Mutations in a nanobody against a bacterial S4 domain protein

The target is an RNA-binding S4 domain-containing protein from bacteria.

Target sequence: MPTPGRAITLNSPTISLAQALKKAGIATTGGQGKHMVREGLIEVNGAVVILPGATLSPGDRFGPKGEEPWVVQA

Starting nanobody (VHH), numbered sequentially rather than by an antibody scheme: EVQLVESGGGLVQPGRSLTLSCAASGSSSSYLQDGWYRQAPGKQRELVAAIGRVFIMYADSVKGRFTISRDNAKNSIYLQMNSLRPEDTALYYCARVKRIRGVDVYWGQGTQVTVSS

Modelled complex:
């Protein structure tokens, strides 16, 4: 498994999917992040997830479908 | 652990209907989303329909033809597929997304749907 060049580092134990998209720079605002999720554009751990408030923990992988995922790090 | 078993696939002519069922075992607590996904030969797996507590989403290609539903008492998820087209031919998977410590995705083995004259 290649070392990911895509990661976000948390200041808290967890982060919502919409906030993760903003922190990663995939979305510019939380609202844009929510929209992307609800449109089915975002995968979490290999599956499209439509819940912007889905809570991610260290080790979870997320990002635009069809692209290399970002990894959540503590 | 969640186990998912799909059923209801088969060979049908264009314009006909099928109902897919997905029986889940194990607790439904902490679930975030259930969904139906499909993969045609040579293509990436795509979301067909997803259902959460307060949200339902359909792929544009199936809107108006397919309906996802969930029966919490039976721990089961269904996909009603009407007006089937040859391009709906694919291996159909159900998946359950749960949050335990992180986000866990559980997949079924898939059921084949073939739409051909």

Every statement about binding comes from a prediction of the interface, so structures and outcomes alike are computed, not measured.

Trial 1. Q33F, F55I and V103R are made together, and predicted binding is much weaker than for the starting design. At the start, Q33 in CDR1 hydrogen-bonds to the backbone of target V48 and I50, and F55 in CDR2 rests against target I50. V103 in CDR3 lies against target V44 and D60, with backbone hydrogen bonds to target N45 and D60. The variant cannot be placed reliably, and the three effects cannot be separated.

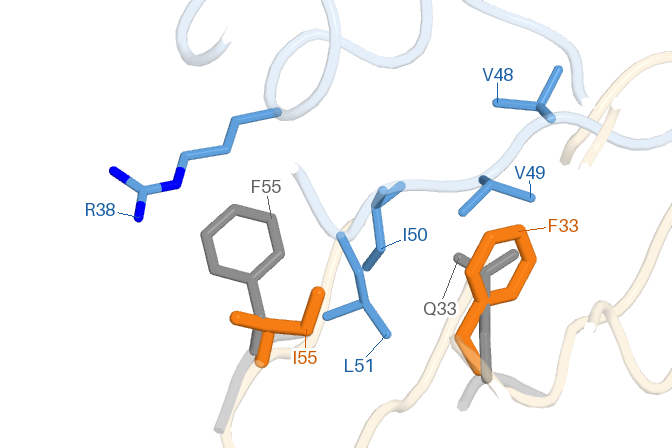
Q33F and F55I are laid onto the earlier design's pose, with old side chains gray, new ones orange, and target R38, V48, V49, I50 and L51 blue. Only one of the repeated predictions is pictured each time, with dashes for its possible hydrogen bonds; the text follows the consensus of the predictions, so the two can differ.

Trial 2. With V103Y alone, predicted binding is greatly reduced, and no dependable bound arrangement emerges. A tyrosine ring is probably too large for the space that valine fills beside target V44 and D60.

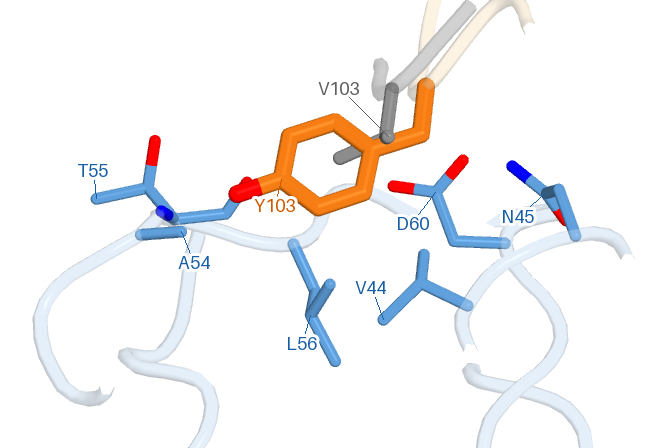
V103Y is shown with target V44, N45, L56 and D60.

Trial 3. The CDR3 variant R101F is predicted to bind more weakly. Its backbone hydrogen bond to target S57 survives, while binder Y37 gains contact with target A47 and binder V105 loses target N45. These shifts do not clearly explain the decline.

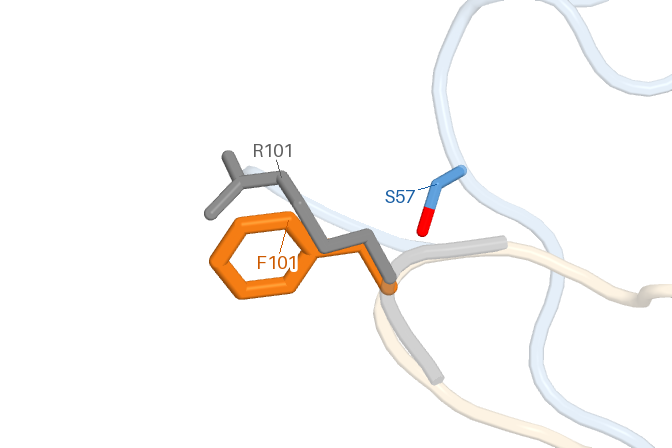
R101F is shown with target S57.

Trial 4. V105I, also in CDR3, reduces predicted binding. Isoleucine touches target N45 and A47 just as valine does, and binder Y37 again reaches target A47. The extra carbon finds no new partner, but the contacts do not reveal why it is costly.

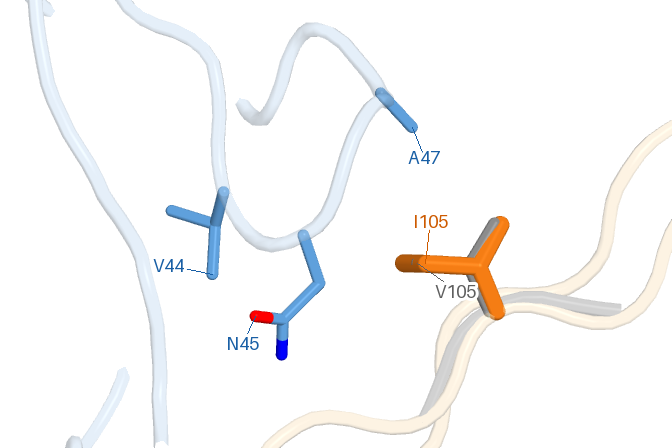
V105I appears beside target V44, N45 and A47.

Trial 5. For V97L in CDR3, predicted binding is weaker. Either side chain sits against target V49, and binder L32 gains contact with target L51. Leucine may fit less comfortably, although no lost contact shows this. The starting design is still the running best.

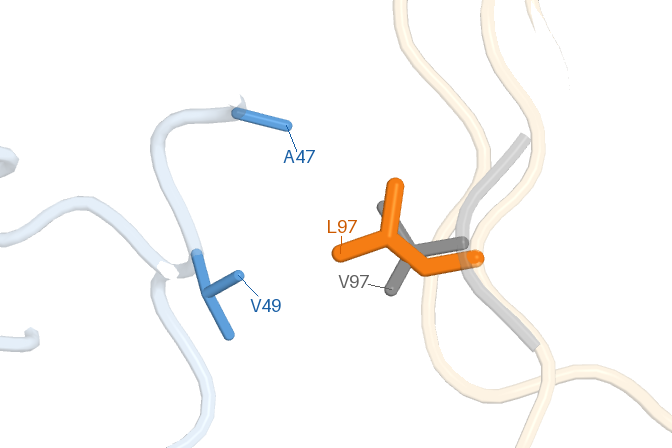
V97L is drawn with target V49.

Trial 6. With M57K in CDR2, the nanobody is predicted to bind more tightly, and it becomes the running best. Methionine touches only target I50. Lysine keeps that contact, lies along the target's helical residues R38 and E39, and hydrogen-bonds to the R38 backbone. It plausibly suits this spot because its carbon chain can cover a nonpolar surface while its positive tip reaches a backbone carbonyl near an acidic residue.

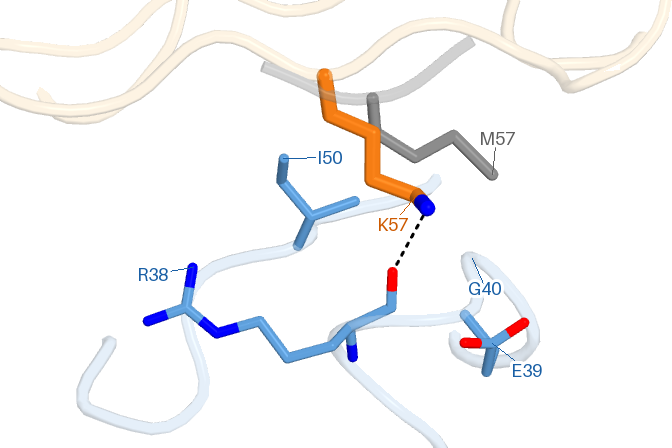
M57K is shown with target R38, E39, G40 and I50.

Trial 7. I100G in CDR3 improves predicted binding and is carried forward. Neither residue has a lasting contact with the target. Binder R99 even loses hydrogen bonds to target S57 and the T55 backbone, and binder V105 loses target N45. The contacts do not explain the gain, though glycine may let the loop adopt a less strained shape.

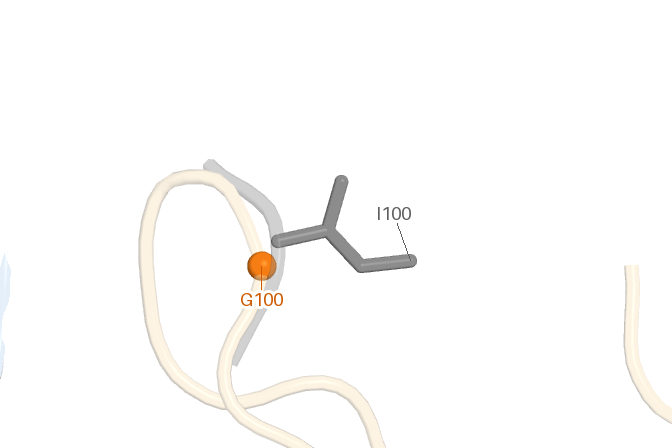
I100G is shown with no target residue close enough to draw.

Trial 8. S28T leaves predicted binding essentially unchanged. Neither serine nor threonine engages the target from this CDR1 position, and the mutation is not kept.

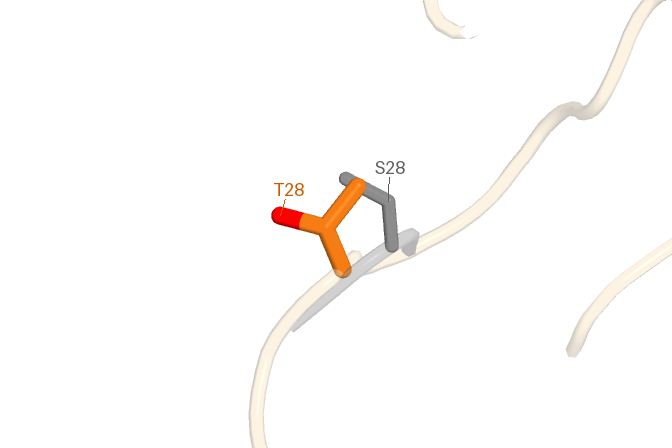
S28T appears without any nearby target residue.

Trial 9. L32T, R101G and V105I together make predicted binding much weaker. Threonine gives up the leucine's contact with target L51, which binder Q33 now touches, and binder K57 loses its hydrogen bond to the target R38 backbone. Glycine keeps the backbone bond to target S57, while isoleucine touches target N45 as well as A47. V105I is unfavorable alone in trial 4, but its share of this loss is unknown.

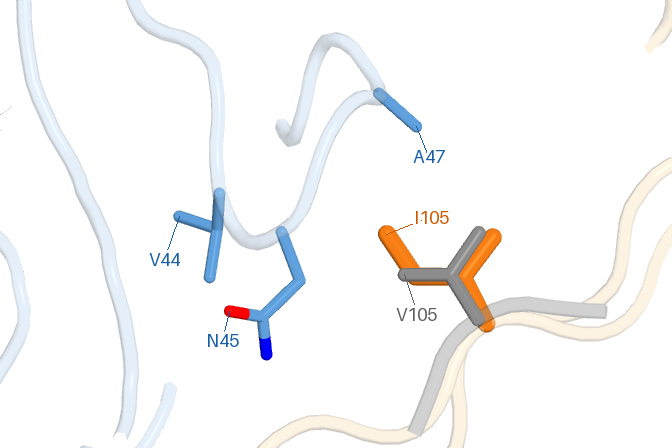
V105I is drawn with target V44, N45 and A47.

Trial 10. The V103D variant is predicted to bind much more weakly and has no reliable placement on the target. Aspartate is close to valine in size, so bulk is an unlikely cause. More probably, a negative charge is poorly tolerated beside the target's nonpolar V44 and acidic D60.

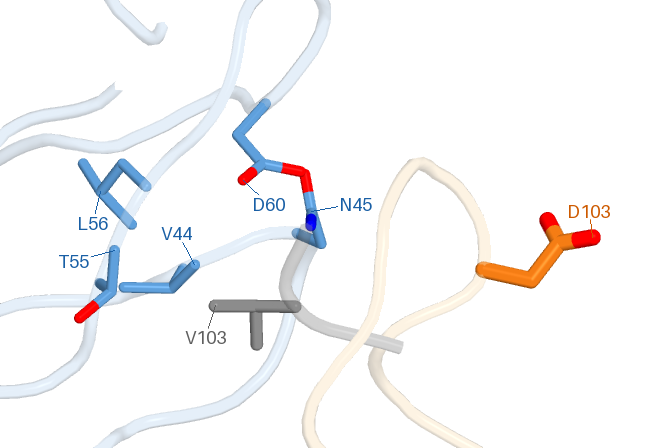
V103D is laid onto the earlier design's pose, among target V44, N45, T55, L56 and D60.

Trial 11. When Q33Y, R99Y and G102K are combined, predicted binding is greatly reduced. In the running best, Q33 bonds to the target backbone at V48 and I50, R99 touches and hydrogen-bonds to target T55, and G102 grazes target T55, S57 and D60. Lost hydrogen bonds or crowding could be responsible, but the variant gives no trustworthy complex to inspect.

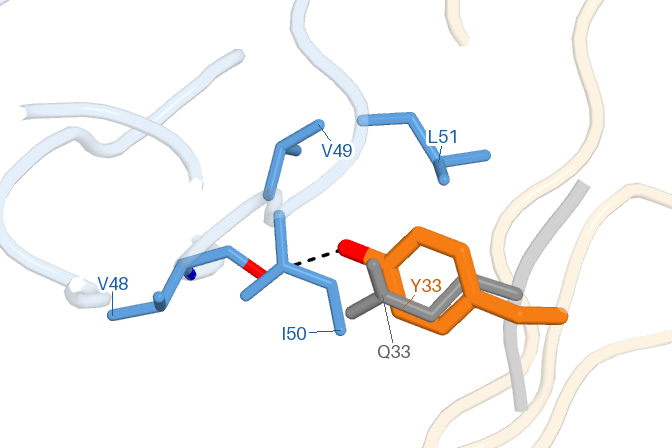
Q33Y is shown with target V48, V49, I50 and L51.

Trial 12. With Y31I in CDR1, predicted binding is stronger, giving a new running best. Position 31 makes no persistent target contact before or after. The differences appear in CDR3, where R99 regains its hydrogen bonds to target S57 and the T55 backbone, and V103 settles against target D60. The benefit therefore seems indirect, perhaps arising from how the loops sit together.

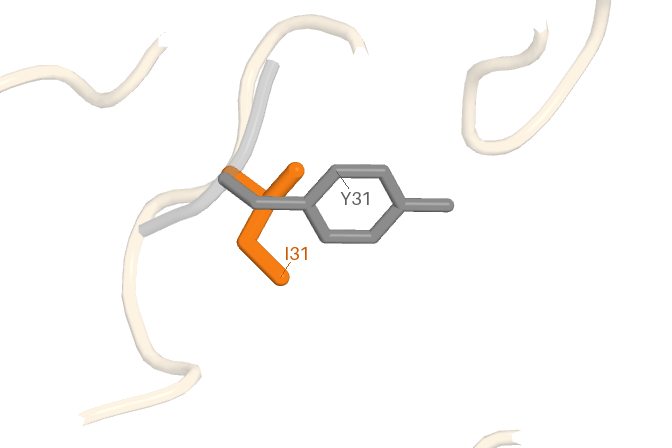
Y31I is shown with no target residue within drawing range.

Trial 13. R99F reduces predicted binding. Phenylalanine still lies against target T55, but its ring cannot replace arginine's hydrogen bonds to that residue's backbone and to target S57. Giving up those bonds without gaining a new partner is the likely cost.

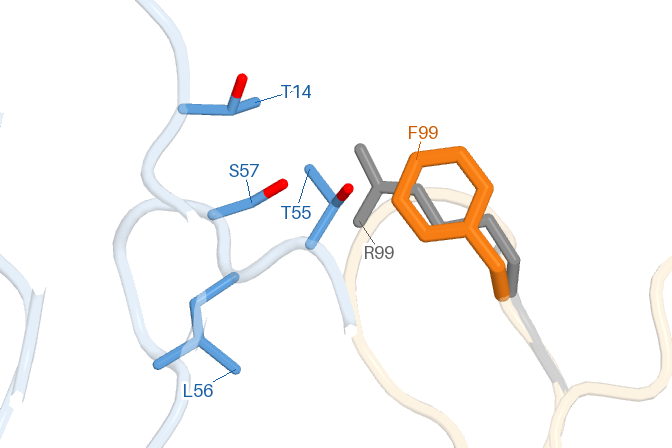
R99F appears with target T14, T55, L56 and S57.

Trial 14. After V97T, predicted binding is weaker. Threonine has valine's shape with a hydroxyl in place of one methyl, and it only brushes target V49. Binder Q33 picks up that residue, but binder R99 loses its contacts with target T55 and S57. Taken with V97L, this suggests that both size and nonpolar character matter here.

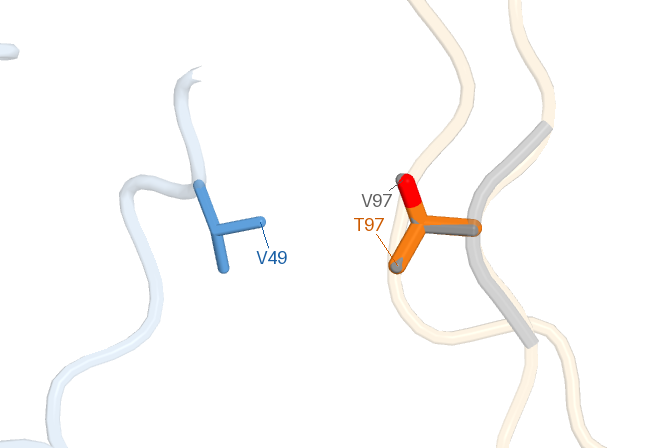
V97T is shown beside target V49.

Trial 15. The variant carrying G52V, V54D and R99F is predicted to bind more tightly, and all three mutations enter the running best. In CDR2, V52 covers target I50 and L51, where glycine has no steady contact, while position 54 stays out of the interface. F99 trades arginine's contacts with target T55 and S57 for the nonpolar target residues V49, L51 and A54. Binder K57 exchanges its bond to the target R38 backbone for a salt bridge with target E39, binder F55 leaves target L51, and binder V97 leaves target V49. Broader nonpolar coverage may explain the gain, but no single mutation can be credited. Comparison with trial 13 shows that the same phenylalanine can sit differently when other residues change.

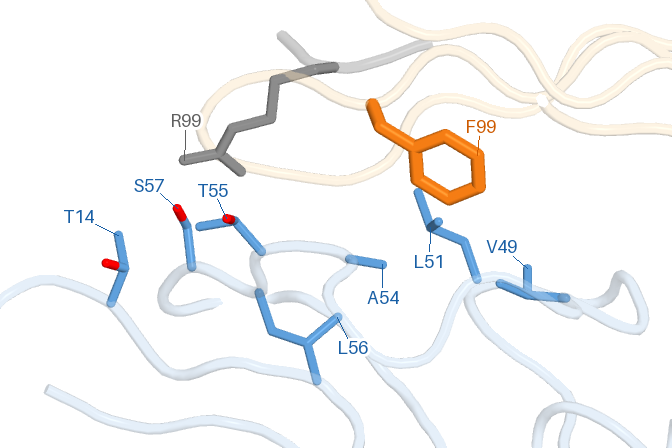
R99F is drawn with target V49, L51, A54, T55 and S57.

Trial 16. Q33M makes predicted binding much weaker. Methionine touches target V49 but forfeits the hydrogen bonds to the backbone of target V48 and I50. Binder F99 shifts from target V49 and L51 to T55, and the binder K57 salt bridge disappears. New contacts from binder L32 and V97 to target L51 and V49 do not compensate. Since methionine and glutamine are similar in size, the amide appears to be what matters.

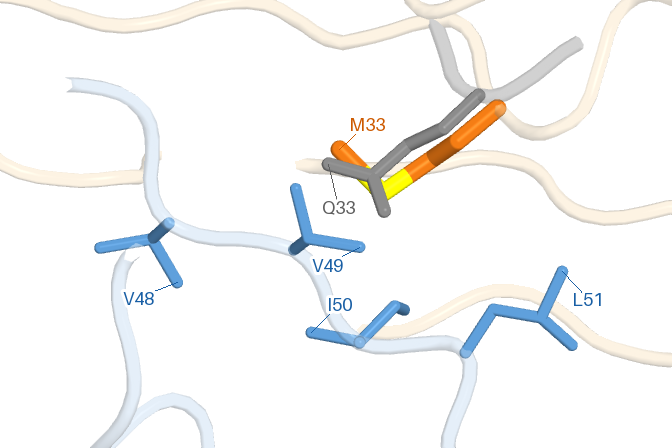
Q33M appears with target V48, V49, I50 and L51.

Trial 17. With L32N, predicted binding is about the same. In this background neither side chain holds a target contact, which fits the tolerance for a polar replacement. The running best keeps leucine.

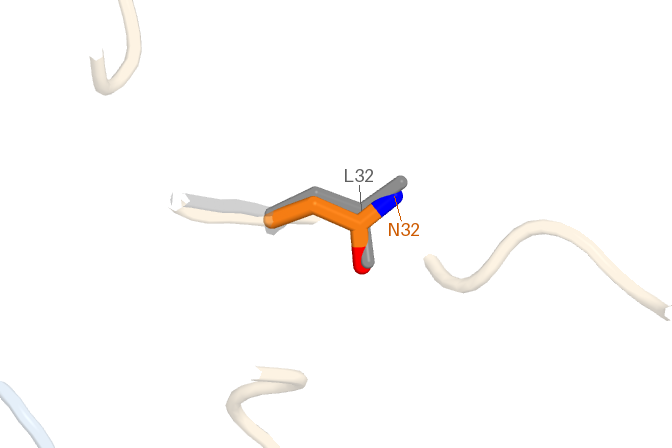
L32N is shown with no target residue near enough to include.

Trial 18. F55Y leaves predicted binding effectively unchanged and is not adopted. Both rings rest on target R38 and I50, and tyrosine adds a hydrogen bond to the R38 backbone. That bond may only repay the cost of removing water from the hydroxyl.

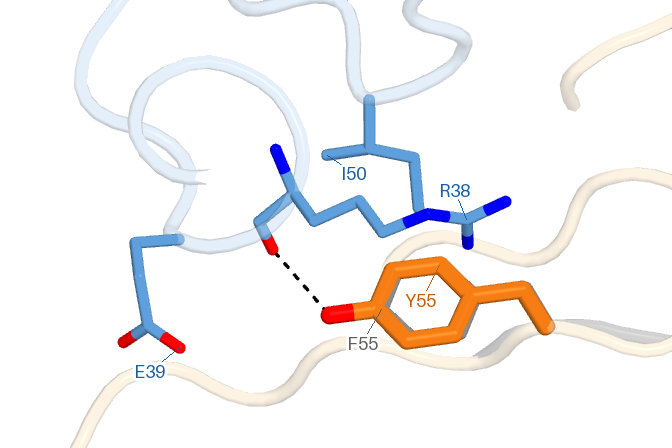
F55Y is drawn with target R38, E39 and I50.

Trial 19. For V103Q, predicted binding is greatly reduced. Glutamine keeps the contact with target V44 and the backbone bond to target N45, reaches target L56, and hydrogen-bonds to the target T55 backbone. Binder V97 also regains target V49. The contacts alone do not explain the loss, but together with V103Y and V103D it suggests a site suited to a small nonpolar side chain.

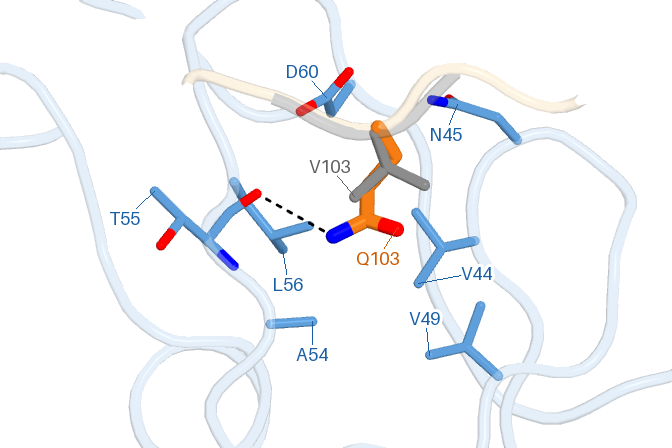
V103Q is shown among target V44, N45, T55, L56 and D60.

The best design overall comes from trial 15. It carries Y31I, G52V, V54D, M57K, R99F and I100G, has a confidently modelled interface, and is predicted to bind much more tightly than the start.

Final sequence: EVQLVESGGGLVQPGRSLTLSCAASGSSSSILQDGWYRQAPGKQRELVAAIVRDFIKYADSVKGRFTISRDNAKNSIYLQMNSLRPEDTALYYCARVKFGRGVDVYWGQGTQVTVSS

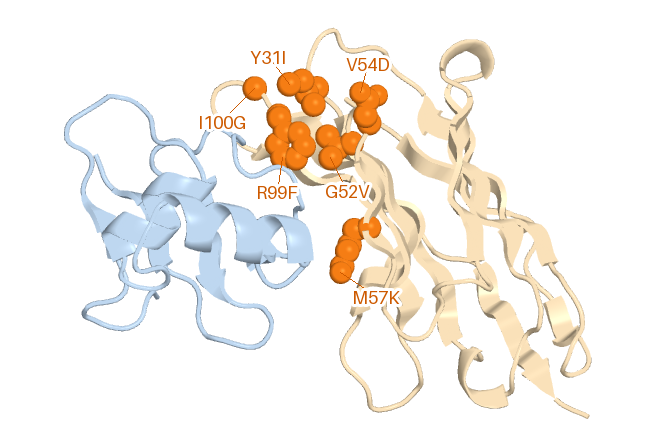
The whole final complex shows the target in pale blue and the binder in pale orange, with side chains that differ from the start as orange spheres.

The predictions favor a binder that engages both the backbone and the side chains of the target stretch from A47 to L51. Binder Q33 and framework Y37 supply hydrogen bonds to that backbone. Around them, nonpolar side chains cover the surface: binder V105 and W107 on target A47, binder L47 on target V48, binder V52 on target I50 and L51, and binder F99 on target V49, L51 and A54. Support for V52 and F99 comes only as a set with binder D54. Toward the target helix at R38 and E39, the predictions favor lysine at binder position 57 and accept either phenylalanine or tyrosine at 55.

In CDR3, they favor compact valines at 97, 103 and 105, and arginine over phenylalanine at 101, with backbone hydrogen bonds to target N45 and S57. The changes most clearly to avoid are removing the amide at binder position 33 and placing a bulky, charged or polar side chain at 103. Extra contacts do not guarantee stronger predicted binding, while loop residues with no steady target contact, such as binder I31 and G100, can still improve it.